Edits to a nanobody modelled against PqqD

The target is coenzyme PQQ synthesis protein D (PqqD) from Intrasporangiaceae.

Target sequence: MKVQRWEATDELLRDGEAAILIRGNVVRLTELSTVIYLLTDRAIDVRDLADQLESRFGVPTDDSTLRKTNDAVAELIRYGILRRA

Starting nanobody, numbered sequentially along the chain: QVQLQESGGGLVQAGGSLRLSCAASGRTISNYDVGWFRQAPGKEREFVATVGAGGSITVYADFVKGRFTLSRDNAKNMVYLQMNSLKPEDTAVYYCGAERPSRTFYRLGGFDYWGQGTQVTVSS

Here is the predicted structure of the unmutated complex.
Amino acid sequence: MKVQRWEATDELLRDGEAAILIRGNVVRLTELSTVIYLLTDRAIDVRDLADQLESRFGVPTDDSTLRKTNDAVAELIRYGILRRA
Amino acid sequence: QVQLQESGGGLVQAGGSLRLSCAASGRTISNYDVGWFRQAPGKEREFVATVGAGGSITVYADFVKGRFTLSRDNAKNMVYLQMNSLKPEDTAVYYCGAERPSRTFYRLGGFDYWGQGTQVTVSS
């Protein structure tokens, strides 16, 4: 599955966390979700996304990198931040 | 079944602060989207803020302008709305709500479970 972010009206990045303006709402992202947002400027396969996240944050000790990535992506799609591409 | 009860409303002067609390019972809200709507007299209920079940995202309506902060304490099964720099136009009944996440688009129009509301009145 490939995913890509929707274009924001404006973005602010502070201490590794983004605040973005999308469709009249202010959306605040965690550090992990912010990196996902930055890496999805162009369409990317979720498996490749997970590999890049693992490189930056390390391997989770209590979960798979791919499963955590899929869960975060699903939430961001549900909130209209990402889309399937 | 989730049951929700708001508290913390009241009368406050413009520029003041209030902290609204929402106590959940029946089930833990740790796997729910939770948030706040408000309704002023003669107006439709409007979205204020929501925090996602997965902890990845918090969304605020544009009119909030950084004045409100939504938080949750899953251990206490509580949701909070810290409201600062209050204005007379913030006068409304504030409702907390909860919704099970779905794999479809987030609904800004409502929740599956609602509290009974708490009145916030901001005098000039």

All structures and binding outcomes here are computed predictions, with no laboratory measurement behind them.

The first candidate combines I57H in CDR2 with F105W in CDR3, and is predicted to bind the target far worse than the starting design, which remains the template for further edits. In the template, binder Ile57 packs against a largely hydrophobic patch formed by target Val27, Leu29, Glu75, Leu76, Tyr79 and Ile81, whereas Phe105 only grazes target Arg78. The candidate has no reliable binding pose. A polar, flat histidine is a plausible misfit for this patch, but its effect cannot be separated from that of the tryptophan.

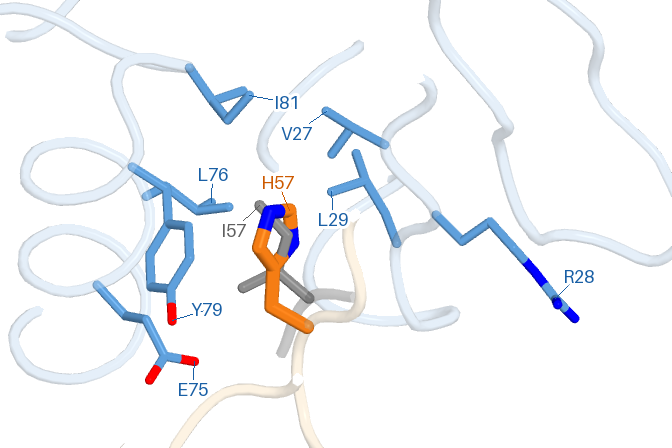
I57H laid onto the template's pose near target Val27, Leu29, Leu76 and Tyr79, with the old side chain in gray, the new one in orange and target residues in blue. Only one of the repeated predictions is pictured each time, with dashes for its possible hydrogen bonds; the description keeps to bonds found in a majority of the models.

In the A53Y variant, predicted recognition of the target is about equal to that of the template. Binder Ala53, in CDR2, hydrogen-bonds through its backbone to Glu75 on a target helix. Tyrosine keeps this bond and adds packing against Glu75 and Arg78, while binder Glu99 gains a salt bridge to Arg78. The position evidently has room for a ring, but the added contacts bring no clear benefit, and the edit is not kept.

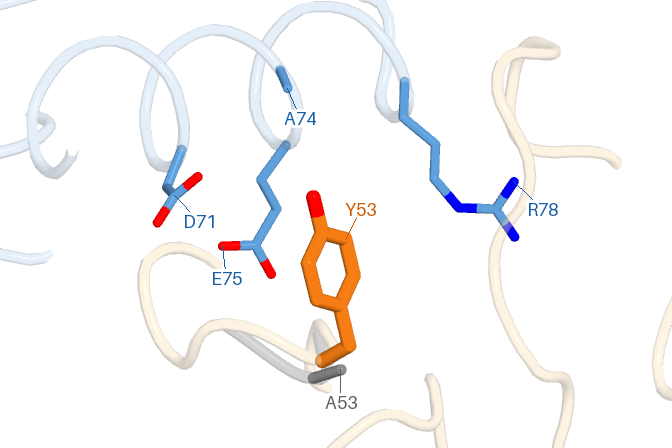
A53Y beside target Asp71, Glu75 and Arg78.

Taken alone, S56G is expected to weaken binding greatly. The backbone of binder Ser56, in CDR2, hydrogen-bonds to the backbone of target Thr30 and also to Ser33 and Glu75, and its hydroxyl makes a further bond to Glu75. With glycine, no dependable pose emerges. Glycine could in principle make the same backbone bonds, so the loss may reflect a more flexible loop or the space left by the missing side chain.

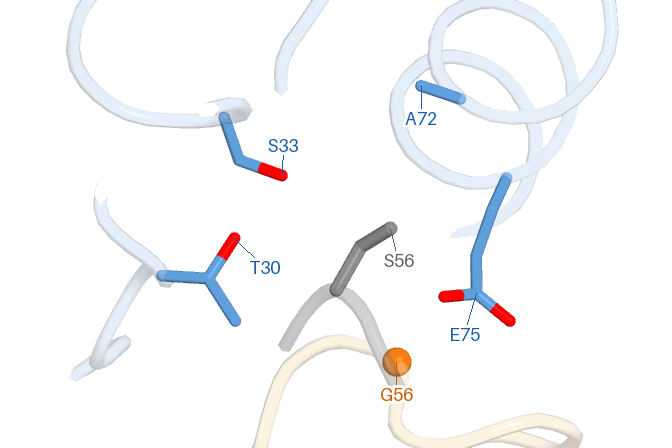
S56G superimposed on the template's pose, with target Thr30, Ser33, Ala72 and Glu75.

Against the target, the I57L form is predicted to perform worse than the template. The packing of binder Ile57 across the target's strand and helix gives way to an uncertain pose. Leucine matches isoleucine in size and hydrophobicity but branches one carbon farther from the backbone. This suggests that the patch around target Val27, Leu29 and Leu76 selects for shape as well as nonpolar character.

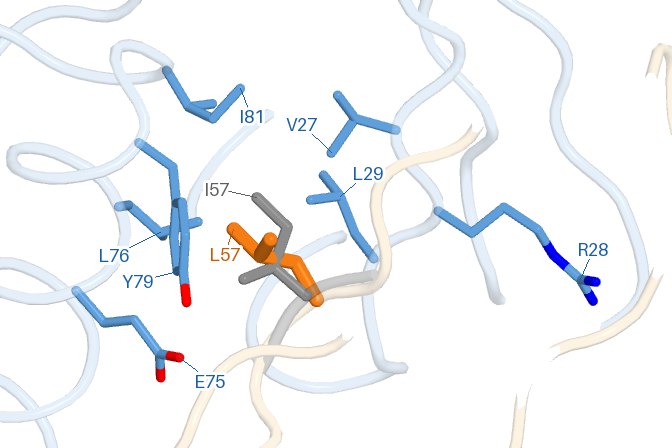
I57L among target Val27, Leu29, Leu76, Tyr79 and Ile81.

The binder bearing G55S underperforms the template by a wide margin in the predictions. Binder Gly55, in CDR2, only brushes target Thr30 and Glu75, yet the serine variant cannot be placed on the target with confidence. Such light contacts do not explain the result. The loop may need a backbone conformation here that glycine adopts more easily than other residues.

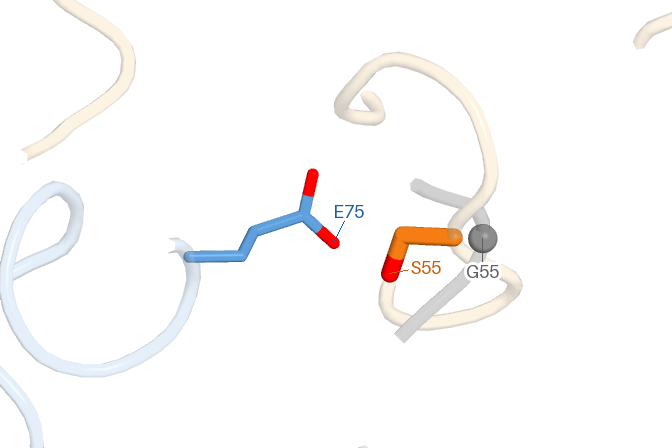
G55S overlaid on the template's pose next to target Glu75.

The candidate with T50A and T104S is predicted to bind the target worse. Binder Thr50, in CDR2, rests against target Tyr79, and Thr104, in CDR3, lies just within reach of Arg78. Neither smaller replacement holds a steady contact with the target. Lost packing on the tyrosine is the more obvious cost, although neither edit is tested alone.

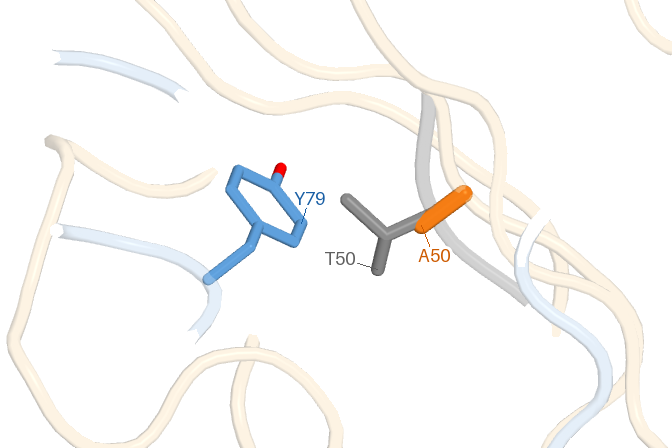
T50A beside target Tyr79.

In the D33E variant, modelled recognition is much poorer than in the template. Binder Asp33, in CDR1, forms a salt bridge with target Arg78 and both hydrogen-bonds to and packs on Tyr79, while lying close to the like charge of Glu75. Glutamate leaves the pose unresolved. Since the charge is unchanged, reach probably matters: one more methylene could move the carboxylate away from its partners or nearer to Glu75.

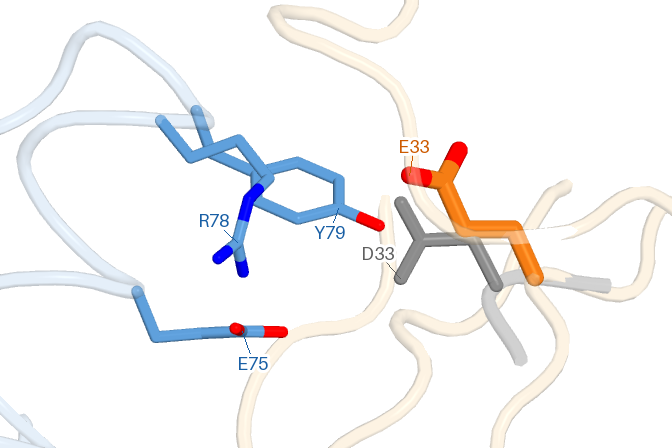
D33E with target Glu75, Arg78 and Tyr79.

On its own, V59A is expected to make binding less tight. Binder Val59, in CDR2, packs on Asn25 and Val27 of the target strand and on Tyr79 of the helix. Alanine retains only the Tyr79 contact, so it appears too short to fill the space between the two elements.

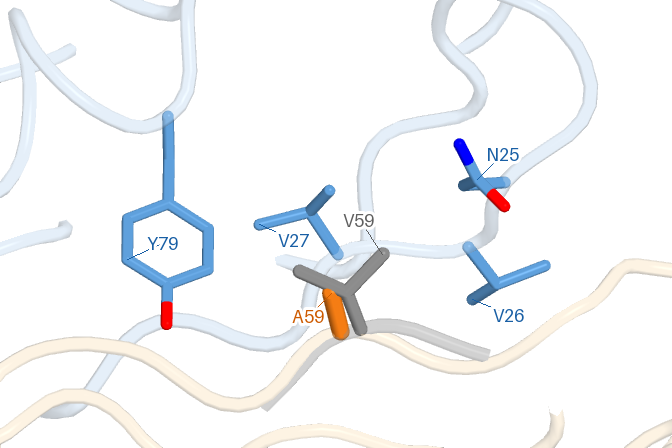
V59A near target Asn25, Val27 and Tyr79.

The V59F form is predicted to perform far worse than the template. In place of valine's contacts with target Asn25, Val27 and Tyr79, there is no trustworthy pose. The ring is probably too bulky, and together with the alanine result this points to a space suited to a medium-sized side chain. The starting design is still the template.

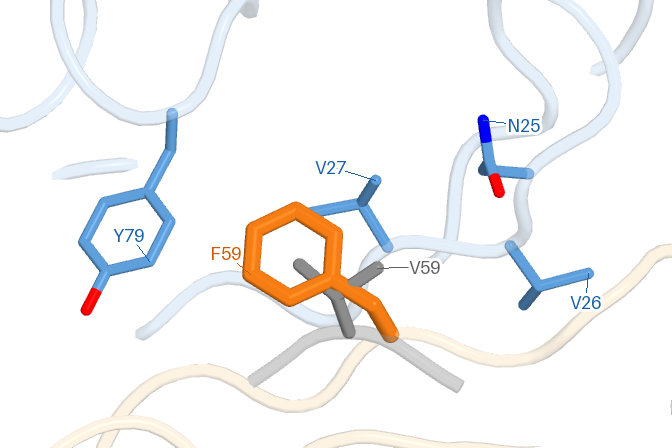
V59F near target Asn25, Val27 and Tyr79.

The binder bearing G54L and R103S is predicted to outperform the template. Binder Gly54, in CDR2, offers only a backbone hydrogen bond to target Glu75. Leucine preserves it and also packs on Asp71 and Glu75, whose side chains have nonpolar stems despite their charged tips. In CDR3, Arg103 and its replacement serine both make only glancing contact with target Arg78, though the edit removes a positive charge near that residue. Either the new packing or reduced repulsion could contribute. Both edits enter the template.

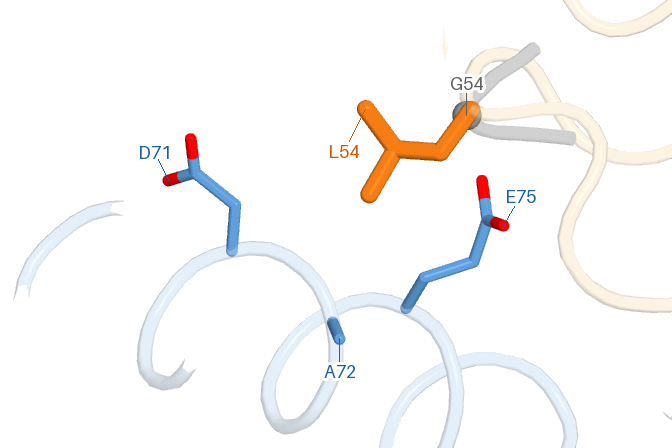
G54L alongside target Asp71, Ala72 and Glu75.

The F105P variant is predicted to bind the target better. In the current template, binder Phe105 has no persistent target contact, whereas proline packs on Arg78 and Tyr79. Its CDR3 neighbours also engage: the backbone of Ser102 hydrogen-bonds to target Arg78, and Tyr106 hydrogen-bonds to target Asn25. Proline restricts the backbone and may hold the loop in a shape that meets the helix. The edit is carried forward.

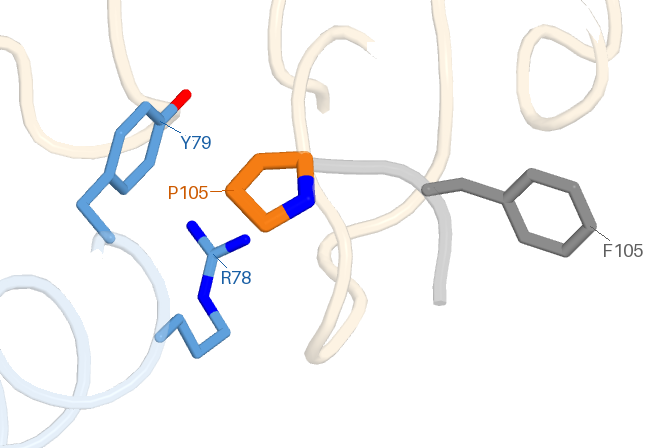
F105P beside target Arg78 and Tyr79.

In the L54R variant, predicted recognition is poorer than in the template. Like leucine, the binder's arginine packs on target Asp71 and Glu75 and keeps the backbone bond to Glu75, so the contacts do not account for the decline. No salt bridge forms with either acid, and the long, charged side chain may pay a cost in flexibility and lost hydration without a return. Leu54 stays.

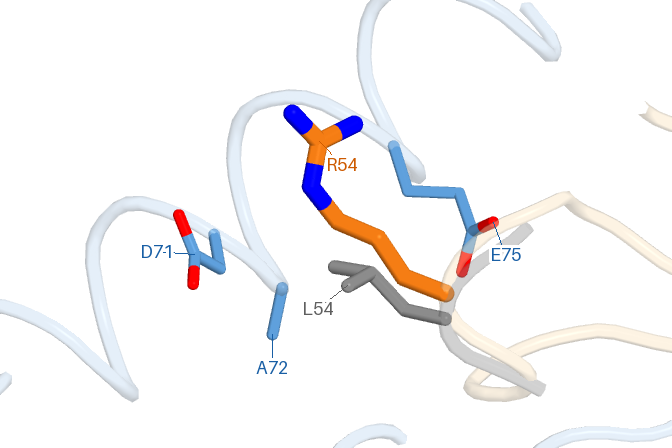
L54R alongside target Asp71, Ala72 and Glu75.

Taken together, I57L and S103Y are expected to bind much less tightly than the template. Binder Ile57 still fills the hydrophobic patch in the template, and Ser103 scarcely reaches target Arg78, but the candidate finds no convincing pose. This agrees with the earlier result for I57L alone. A bulky residue at position 103 may add to the loss, though the pair does not establish that.

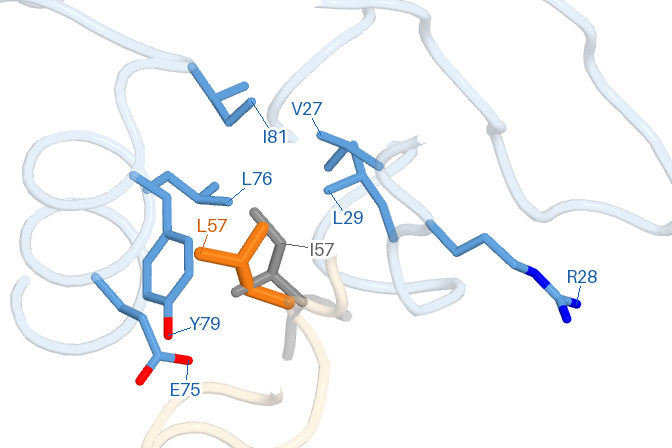
I57L laid onto the template's pose among target Val27, Leu29, Leu76 and Tyr79.

Against the target, the form with D33P and S102G is predicted to perform far worse than the template. Binder Pro33 lacks the aspartate's salt bridge and hydrogen bond and makes only faint contact with target Arg78 and Tyr79. Gly102 loses the backbone bond to Arg78. Binder Glu99 gains a salt bridge and Ser103 a backbone bond to that arginine, but Thr50 and Val59 lose their packing on Tyr79, and Ile57 its packing on Leu76. The pair thus seems to loosen the central packing, and the substitute bonds to Arg78 do not compensate.

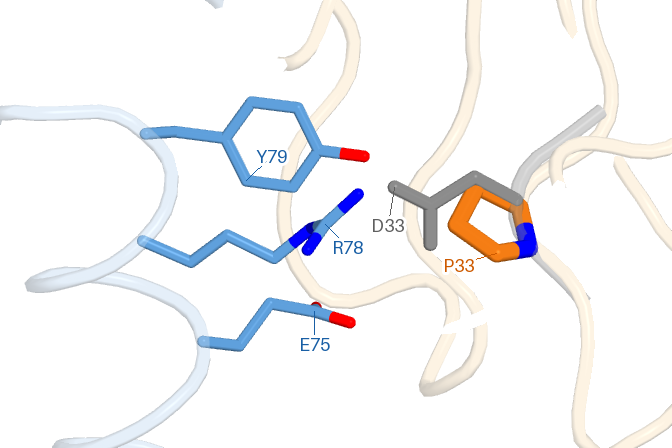
D33P with target Glu75, Arg78 and Tyr79.

The binder bearing S56V outperforms the template in predicted binding. Valine keeps the backbone bonds to target Thr30, Ser33 and Glu75, and exchanges the serine's side-chain hydrogen bond to Glu75 for packing on the same residue. Binder Gly55 also gains a backbone bond to Glu75. The hydroxyl is therefore dispensable. Read alongside S56G, this suggests that position 56 needs a side chain to fill space and steady the backbone, which branched valine does well. The edit joins the template.

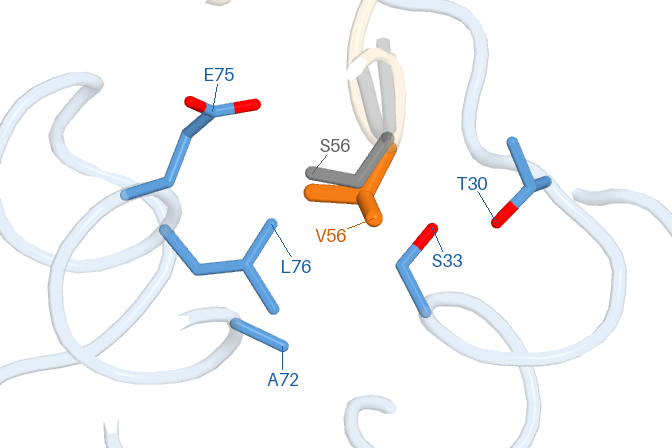
S56V among target Thr30, Ser33, Ala72, Glu75 and Leu76.

The G52R variant is predicted to bind the target far worse. Binder Gly52, in CDR2, lies at the edge of contact with target Glu75 and Tyr79, and arginine yields no credible pose. Although Glu75 offers an opposite charge, there is probably too little room for so large a side chain, and target Arg78 may also repel it. The template is unchanged.

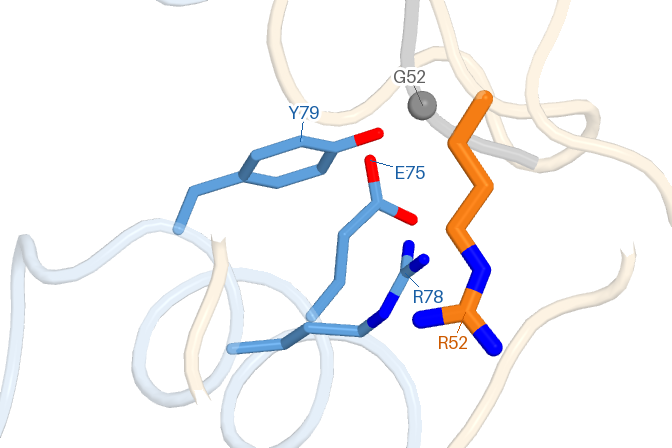
G52R near target Glu75, Arg78 and Tyr79.

The best design overall carries G54L, S56V, R103S and F105P. It has a confidently modelled interface and is predicted to bind far better than the starting nanobody.

Final sequence: QVQLQESGGGLVQAGGSLRLSCAASGRTISNYDVGWFRQAPGKEREFVATVGALGVITVYADFVKGRFTLSRDNAKNMVYLQMNSLKPEDTAVYYCGAERPSSTPYRLGGFDYWGQGTQVTVSS

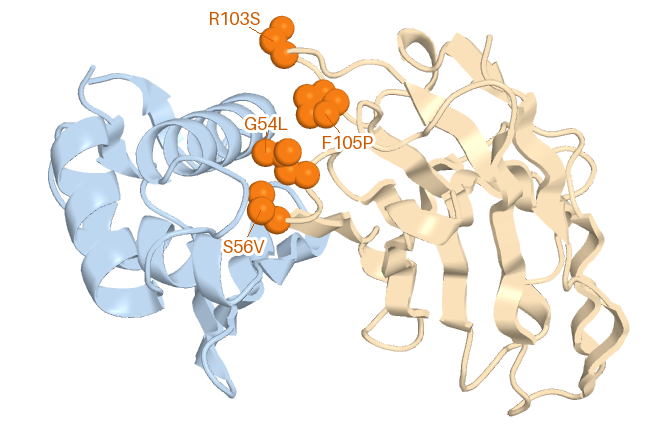
The final complex, with the target in pale blue, the binder in pale orange and side chains that differ from the start as orange spheres.

The predictions favor a binder whose CDR2 spans the target's Asn25–Leu29 strand and the helix bearing Glu75, Arg78 and Tyr79. Backbone hydrogen bonds hold this arrangement, from binder Val56, Thr58 and framework Tyr60 to target Thr30, Arg28 and Val26, respectively, and from binder positions 53 to 56 to Glu75. The nonpolar core calls for closely fitted side chains: isoleucine at 57, valine at 59 and probably threonine at 50. Around Glu75, nonpolar packing is favored, with valine at 56 and leucine rather than arginine at 54. Target Arg78 and Tyr79 are best met by a short aspartate at binder position 33 and by a CDR3 with proline at 105, supported by Pro101, Ser102 and Tyr106.

The predictions disfavor replacing the glycines at binder positions 52 and 55, removing the side chain at 56, changing the branching at 57, shrinking or enlarging 59, and lengthening the acid at 33. Added contacts alone, as with tyrosine at 53, do not ensure better predicted binding.